The target is an HdeA/HdeB family protein from Betaproteobacteria.

Target sequence: MRTLLLAVAACFAFHAHAADEPKKPPVTLDFRLEPGKIHEECMKLAKDQAKRFEWTSDTNIDFNVHYHKGQEAFYPFKANNRKAAKARFVADHADEYCWMWIAKKEPATVRGSIK

Starting minibinder: VELDENGRLRIPIGAARLRRNDDGTIELSVFLYIDIYIDDDGNIRYRYRYFTFFFDDDDEELAEEMLKAYQ

Here is the predicted structure of the unmutated complex.
């Protein structure tokens, strides 16, 4: 009588490789701004991580992408007095980047996405 | 000439460059500044902060508007 010891520890726990940083789900933009108000969408990106953004507005607004170093802000992207913008942004370094919309004299309804 | 939050020498650039890629996309490179510092080995190092944006063909006007903002 021969007993087979089936101690095959199937290591199913290691099939999920931890990514350096898990990707966030796409951001859907659908918001209204009263005159002079601001909306921000901020996210942490890794070095060389890309985000495609697109938006439209029914009125002209000011728009930027920025990040902070201490109390200072830096603005890689600015598009002022426009009703639309789209581009693919590539982060130079790991940081928290903010997409900002600023309503001017008129209220604004902004729609789009950051993917 | 400025100092960053860590006391390193910072030289602002504030320049941009447009280029059309072979696939028809428009590439905008935005150069913000250079940091200059001495590393642990005593070598002078330069660290560039620049960002790249890719626009489709129909967005060339926006890319050119951004370029003008850095002229």
């Amino acid at each position: 009588m021969r007993t087979l010891l089936l101690a095959v520890a199937a290591c199913f726990a290691f099939h999920a490789h931890a990514a350096d940083e898990p990707k966030k789900p796409p951001v859907t933009l659908d918001f209204r701004l009263e005159p002079g108000k601001i909306h921000e969408e901020c996210m942490k990106l890794a070095k060389d991580q890309a985000k495609r953004f697109e938006w439209t507005s029914d009125t002209n607004i000011d728009f930027n992408v920025h990040y902070h170093k201490g109390q200072e802000a830096f603005y890689p992207f600015k598009a002022n007095n426009r009703k639309a913008a789209k581009a693919r942004f590539v982060a130079d370094h790991a940081d928290e980047y903010c997409w900002m919309w600023i309503a001017k004299k008129e209220p604004a309804t902004v729609r789009g996405s950051i993917k | 000439v400025e100092l960053d939050e860590n006391g390193r020498l910072r030289i602002p650039i504030g320049a941009a460059r447009l280029r059309r890629n072979d696939d028809g996309t428009i590439e905008l490179s935005v150069f913000l500044y250079i940091d200059i510092y001495i590393d642990d080995d005593g070598n002078i190092r330069y660290r560039y902060r620049y960002f790249t944006f890719f626009f489709d063909d129909d967005d060339e006007e926006l890319a050119e508007e951004m370029l003008k903002a850095y002229q």

All structures and binding outcomes here are computed, and none has been measured.

## Step 1: Positions 54 and 62

Problem: What consequence does F54S/L62I have for predicted binding?

Solution: It becomes much weaker, and no reliable complex emerges. The binder's Phe54, in strand 4, lies against target Arg88 and Val90, while its helical Leu62 meets target Arg82 and Ala85. Serine's small surface may be responsible, but neither mutation is tested alone.

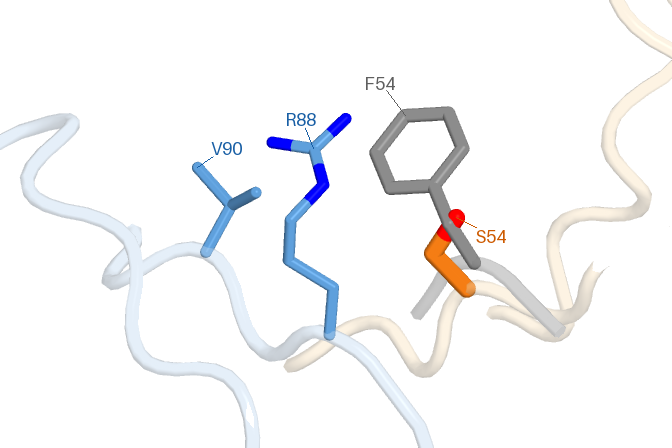
F54S on the parent's pose, with the old side chain gray, the new one orange, and target Arg88 and Val90 blue. These views use one predicted model apiece and draw its polar contacts as dashes; the discussion ignores those that don't recur across predictions.

## Step 2: Position 69

Problem: What does A69Q do to the modelled strength of the complex?

Solution: It weakens it greatly, leaving the pose uncertain. Ala69, in the binder's helix, has no lasting target contact, so the contacts offer no explanation.

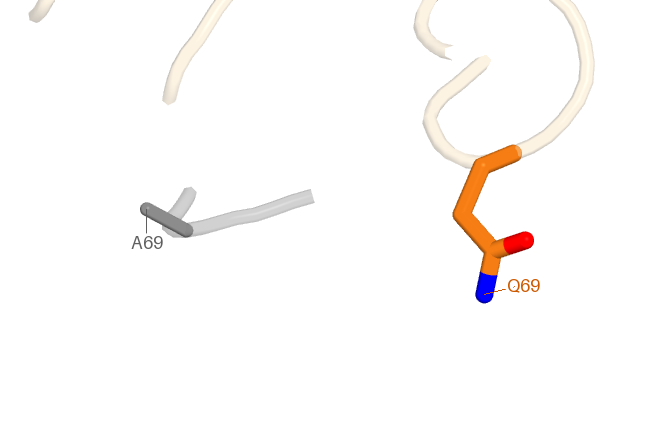
A69Q on the parent's pose, with no target residue near enough to draw.

## Step 3: Position 59

Problem: Where is D59E predicted to land relative to the parent?

Solution: Above it, and it becomes the new parent. The binder's loop residue Asp59 forms a salt bridge with target Lys86. Glu59 still rests against that lysine but lacks the bridge in this model, so the gain is unexplained.

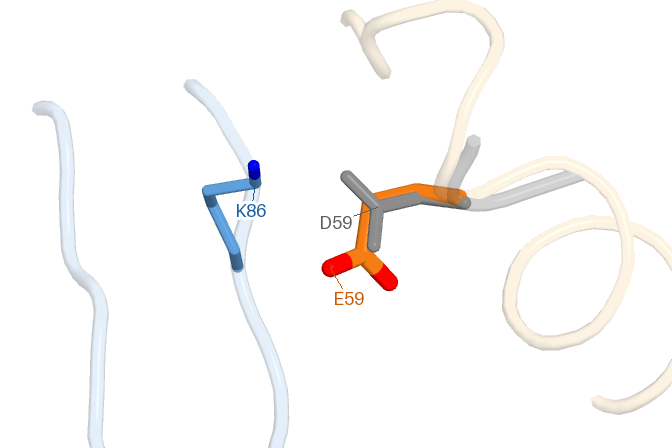
D59E beside target Lys86.

## Step 4: Positions 56 and 70

Problem: What is the expected effect of D56S/Y70E on binding?

Solution: A large loss, with no dependable pose. Serine cannot keep the salt bridge from the binder's loop residue Asp56 to target Arg52, a plausible cost. The binder's helical Tyr70 only grazes target Tyr75 and Pro76, though its replacement could also matter.

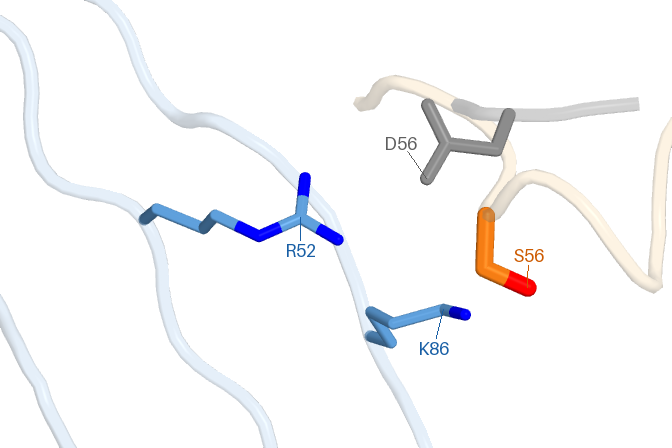
D56S on the parent's pose, with target Arg52 and Lys86.

## Step 5: Positions 10, 53 and 59

Problem: What is the predicted binding consequence of R10N/F53M/E59V?

Solution: Decline, so steep that no convincing complex forms. The binder gives up Arg10's salt bridge from strand 1 to target Glu72, the Phe53 ring against target Pro76, Phe77 and Phe89, and the acid beside target Lys86. Any of these could contribute.

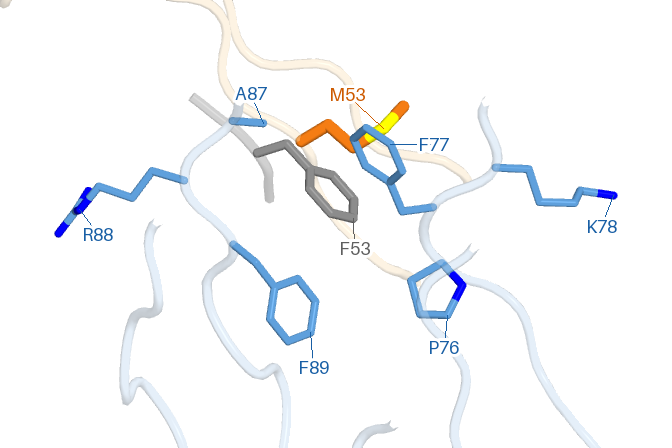
F53M on the parent's pose, with target residues including Pro76, Phe77 and Phe89.

## Step 6: Positions 2 and 51

Problem: By the computed estimate, does E2D/F51M strengthen, weaken or preserve binding?

Solution: It weakens it. In the binder, Asp2 avoids Glu2's close approach to the like-charged target Glu72. In strand 4, Met51 keeps Phe51's contacts with target Tyr67, Pro76, Phe89, Asp92 and Tyr97 but loses Ala91 and His93. A flexible chain may fit this aromatic patch less well than a ring.

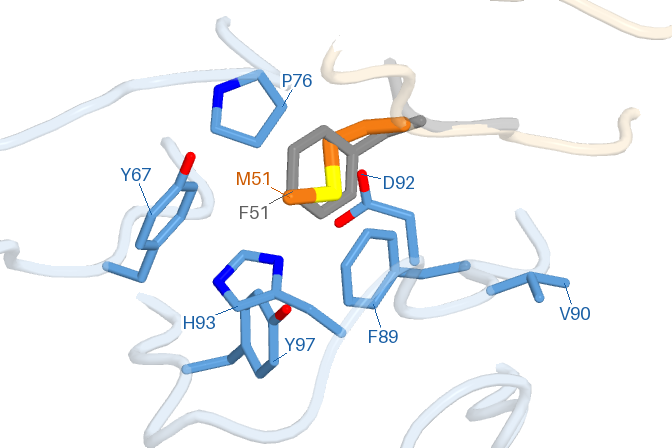
F51M among target residues including Tyr67, Phe89 and Tyr97.

## Step 7: Positions 52 and 66

Problem: How does T52R/M66Q change predicted binding?

Solution: It becomes stronger, and both mutations carry forward. The binder's Arg52 retains threonine's backbone hydrogen bond with target Val90 and now also packs against it. In the helix, Gln66 keeps methionine's contact with target Phe77, and its amide allows a hydrogen bond to the target Lys78 backbone. Either addition could help.

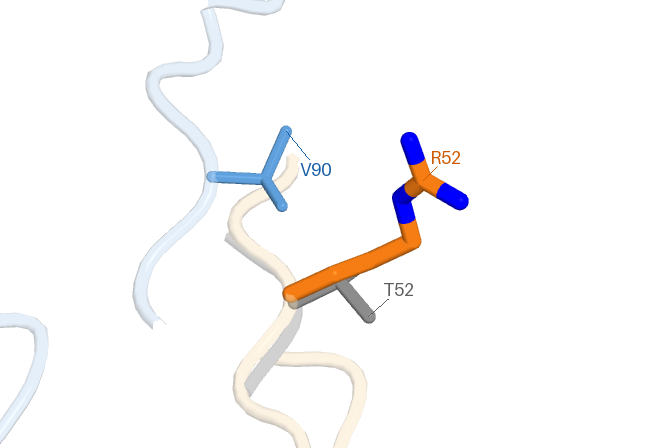
T52R beside target Val90.

## Step 8: Positions 32, 50 and 62

Problem: What does L32M/Y50P/L62Y do to the complex's computed strength?

Solution: It weakens it sharply. Binder residue 32, in strand 3, trades target Tyr67 for Tyr75, and the bulkier Tyr62 leaves target Phe77 and Arg82 for Ala84 and Lys86. Salt bridges to target Glu72 and Lys86 disappear. Pro50, like the tyrosine before it, hardly reaches the target, but proline lacks a backbone NH and may distort strand 4.

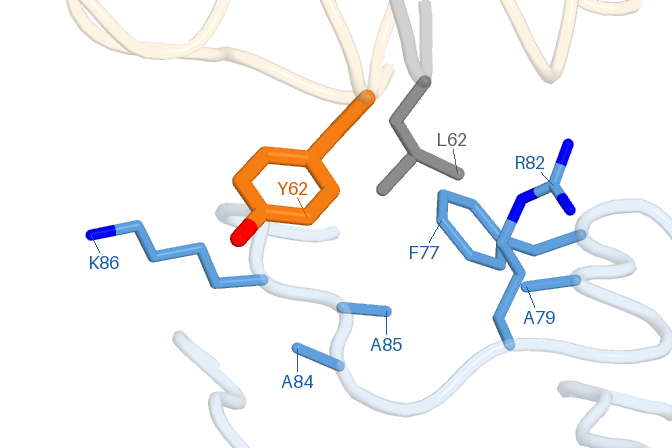
L62Y with target residues including Phe77, Arg82, Ala85 and Lys86.

## Step 9: Positions 48, 52 and 66

Problem: Where does Y48L/R52M/Q66N fall against the parent in the predictions?

Solution: Far below it. The binder's Asn66 keeps glutamine's contacts, and Leu48 loses only a glancing touch on target Asp92. Met52 still meets target Val90, but their backbone hydrogen bond is gone, and binder Arg47 nears the like-charged target Lys69. Looser strand pairing may be to blame.

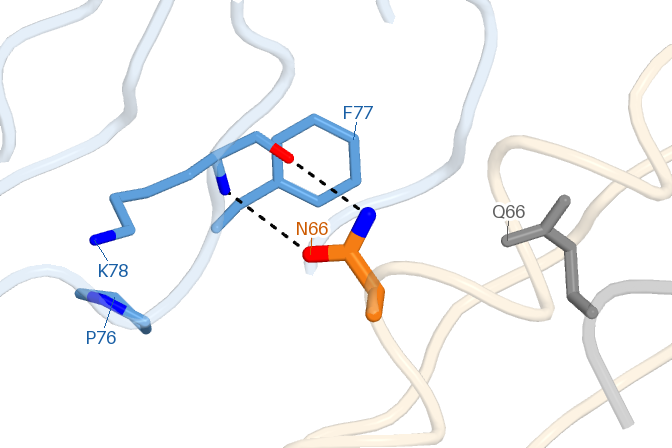
Q66N with target Pro76, Phe77 and Lys78, the parent laid onto the new pose.

## Step 10: Position 51

Problem: What effect is F51H expected to have on binding?

Solution: Little or none, so the parent stays. The binder's His51 keeps most of phenylalanine's packing and adds hydrogen bonds to target Tyr67 and the Asp92 backbone. These may offset the loss of binder Arg10's salt bridge and Leu32's aromatic contacts.

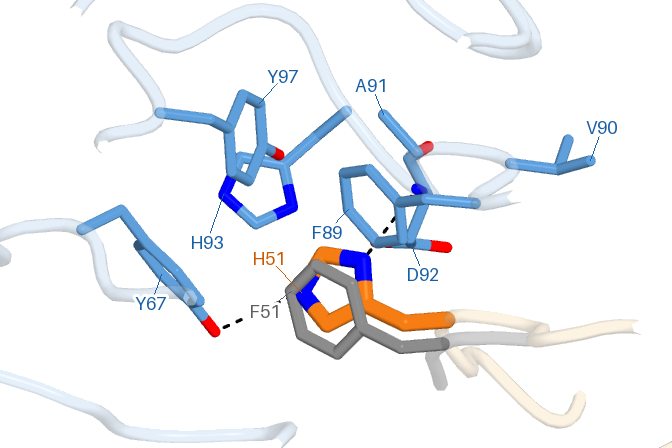
F51H with target residues including Tyr67, Asp92 and Tyr97.

## Step 11: Positions 48, 49 and 69

Problem: Which word describes the modelled binding consequence of Y48F/R49V/A69Q?

Solution: Improvement, and all three carry forward. The binder's Phe48 remains peripheral. Val49 gives up arginine's salt bridge to target Asp92, but binder Arg47 takes it over, and binder Tyr33 gains a hydrogen bond to target Tyr67. Gln69 hydrogen-bonds to the target Lys78 backbone. Since A69Q alone fared badly in step 2, its value seems to depend on the surrounding residues.

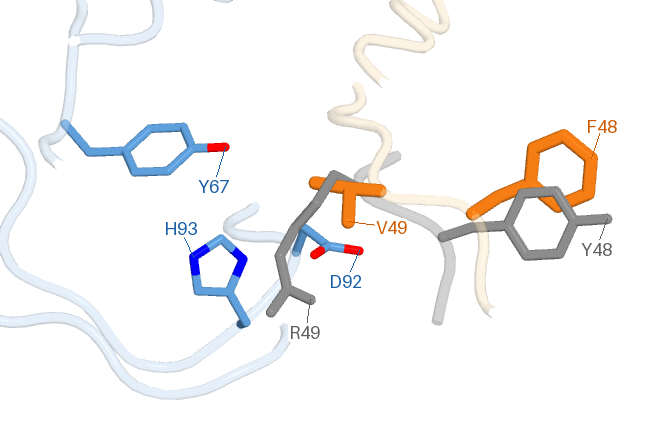
R49V and Y48F with target Tyr67, Asp92 and His93.

## Step 12: Positions 34 and 59

Problem: Is I34E/E59D predicted to strengthen, weaken or preserve binding?

Solution: It roughly preserves it, and the parent is retained. Binder position 34, in strand 3, has no persistent target contact either way. Glu59 now bridges to target Lys86, and Asp59 does likewise, so either acid appears to serve here.

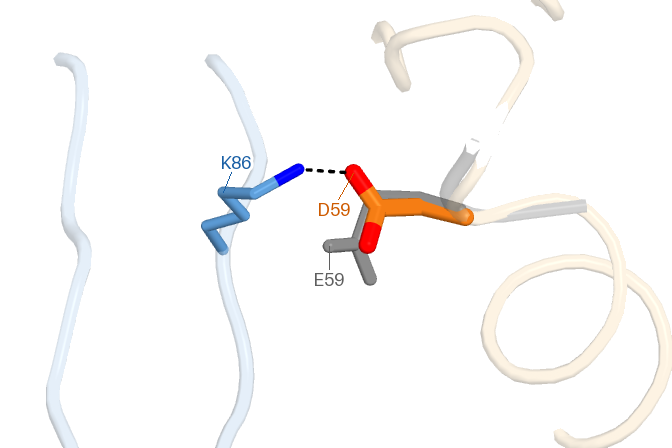
E59D beside target Lys86.

## Step 13: Positions 10, 33 and 54

Problem: What follows for predicted binding from R10Y/Y33L/F54R?

Solution: It becomes much weaker. In the binder, neutral Tyr10 cannot form the salt bridge to target Glu72, and Leu33 loses the hydrogen bond to target Tyr67. Arg54 keeps its backbone bond with target Arg88 but no longer packs against Arg88 or Val90, perhaps because like charges repel.

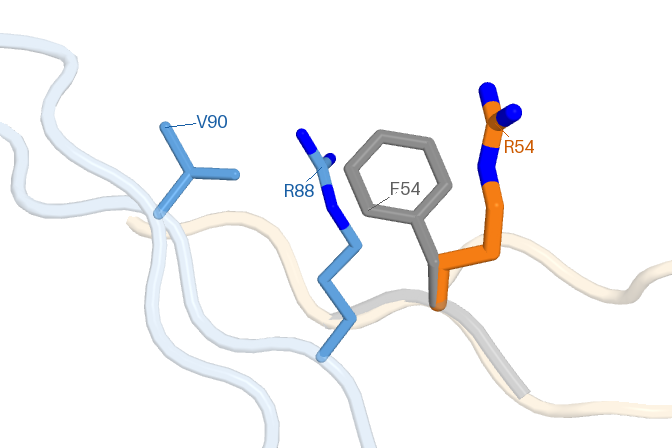
F54R with target Arg88 and Val90.

## Step 14: Positions 59 and 65

Problem: What does E59R/E65K do to the predicted strength of the complex?

Solution: It weakens it severely, and the pose becomes unreliable. The binder's Glu59 and helical Glu65 pair with target Lys86 and Arg82, respectively. Reversing both charges probably turns attraction into repulsion.

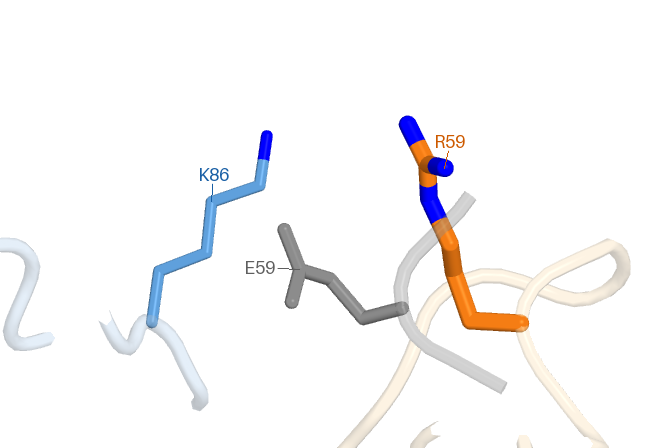
E59R on the parent's pose, beside target Lys86.

## Step 15: Position 62

Problem: Where does the modelling place L62V relative to the parent?

Solution: About level, and it is not adopted. The binder's shorter Val62 keeps target Arg82 but loses Phe77 and Ala85, suggesting that those two contacts add little.

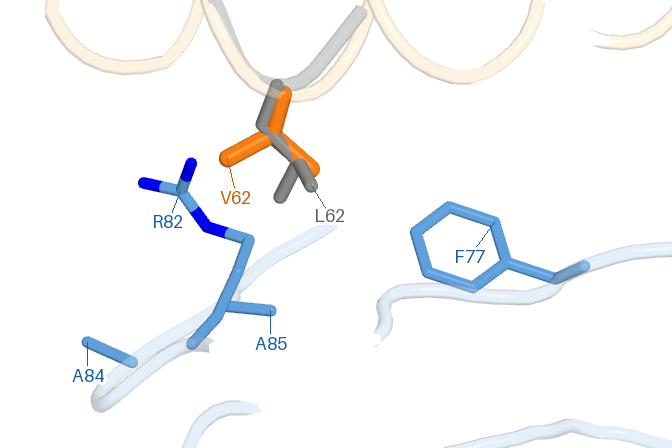
L62V with target Phe77, Arg82, Ala84 and Ala85, the parent laid onto the new pose.

## Step 16: Positions 10 and 51

Problem: How is R10W/F51W expected to affect binding?

Solution: It should diminish it greatly. The binder's Trp10 loses arginine's hold on target Glu72 and Phe74. Trp51 keeps target Tyr67 and Pro76 and gains Phe74, but leaves Phe89, Ala91, Asp92 and Tyr97. Its double ring may be too large, though the two mutations cannot be separated.

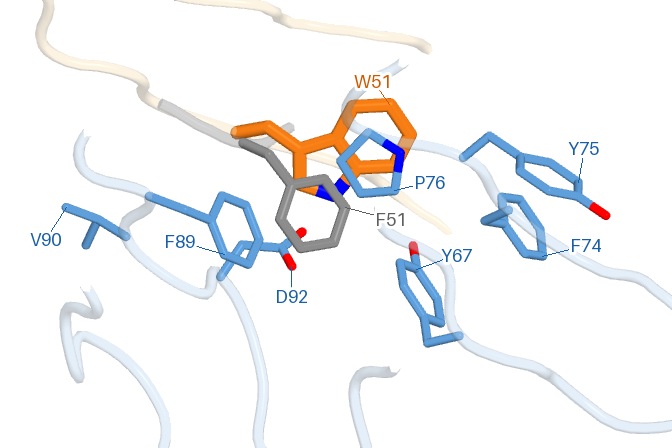
F51W with target residues including Tyr67, Phe74, Pro76 and Phe89.

## Step 17: Positions 66 and 70

Problem: What is the computed binding consequence of Q66M/Y70L?

Solution: Decline, and a large one. The binder's Met66 contacts target Phe77 and Ala79, but the hydrogen bonds from binder positions 66 and 69 to the target Lys78 backbone both vanish, a plausible cause. Leu70 also loses tyrosine's light touch on target Tyr75 and Pro76.

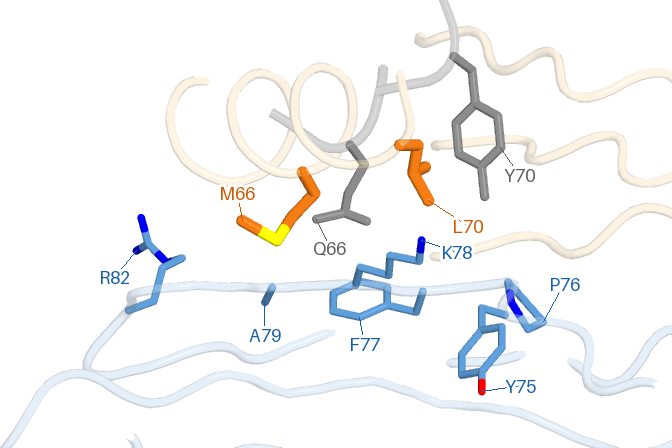
Q66M and Y70L with target residues including Tyr75, Phe77 and Lys78.

## What the target wants

The best design comes from step 11 and carries Y48F/R49V/T52R/D59E/M66Q/A69Q. It has a confidently modelled interface and is predicted to bind far better than the start.

Final sequence: VELDENGRLRIPIGAARLRRNDDGTIELSVFLYIDIYIDDDGNIRYRFVYFRFFFDDDEEELAEEQLKQYQ

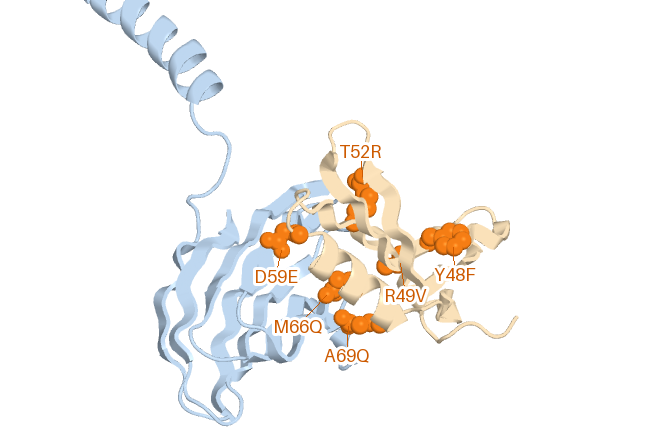
The final complex, with the target pale blue, the binder pale orange and the changed side chains as orange spheres.

The predictions favor a binder strand whose positions 52 and 54 pair with the backbone of target Val90 and Arg88. Phenylalanines at binder positions 51, 53, 54 and 55 cover the target's aromatic surface and its neighbors, with histidine tolerated at 51. The binder's Leu32 and Tyr33 extend that cover to target Tyr67 and Phe74.

Around this core, the models favor complementary charges: binder arginines at 10 and 47 for target Glu72 and Asp92, and binder acids at 56 for target Arg52, at 58 and 59 for Lys86, and at 65 for Arg82. In the final helix, binder glutamines at 66 and 69 reach the target Lys78 backbone, and leucine or valine suits position 62.

The predictions argue against reversing those charges, removing the strand's rings, placing proline in the pairing strand, or enlarging binder positions 51 and 62, although these warnings all rest on combined mutations.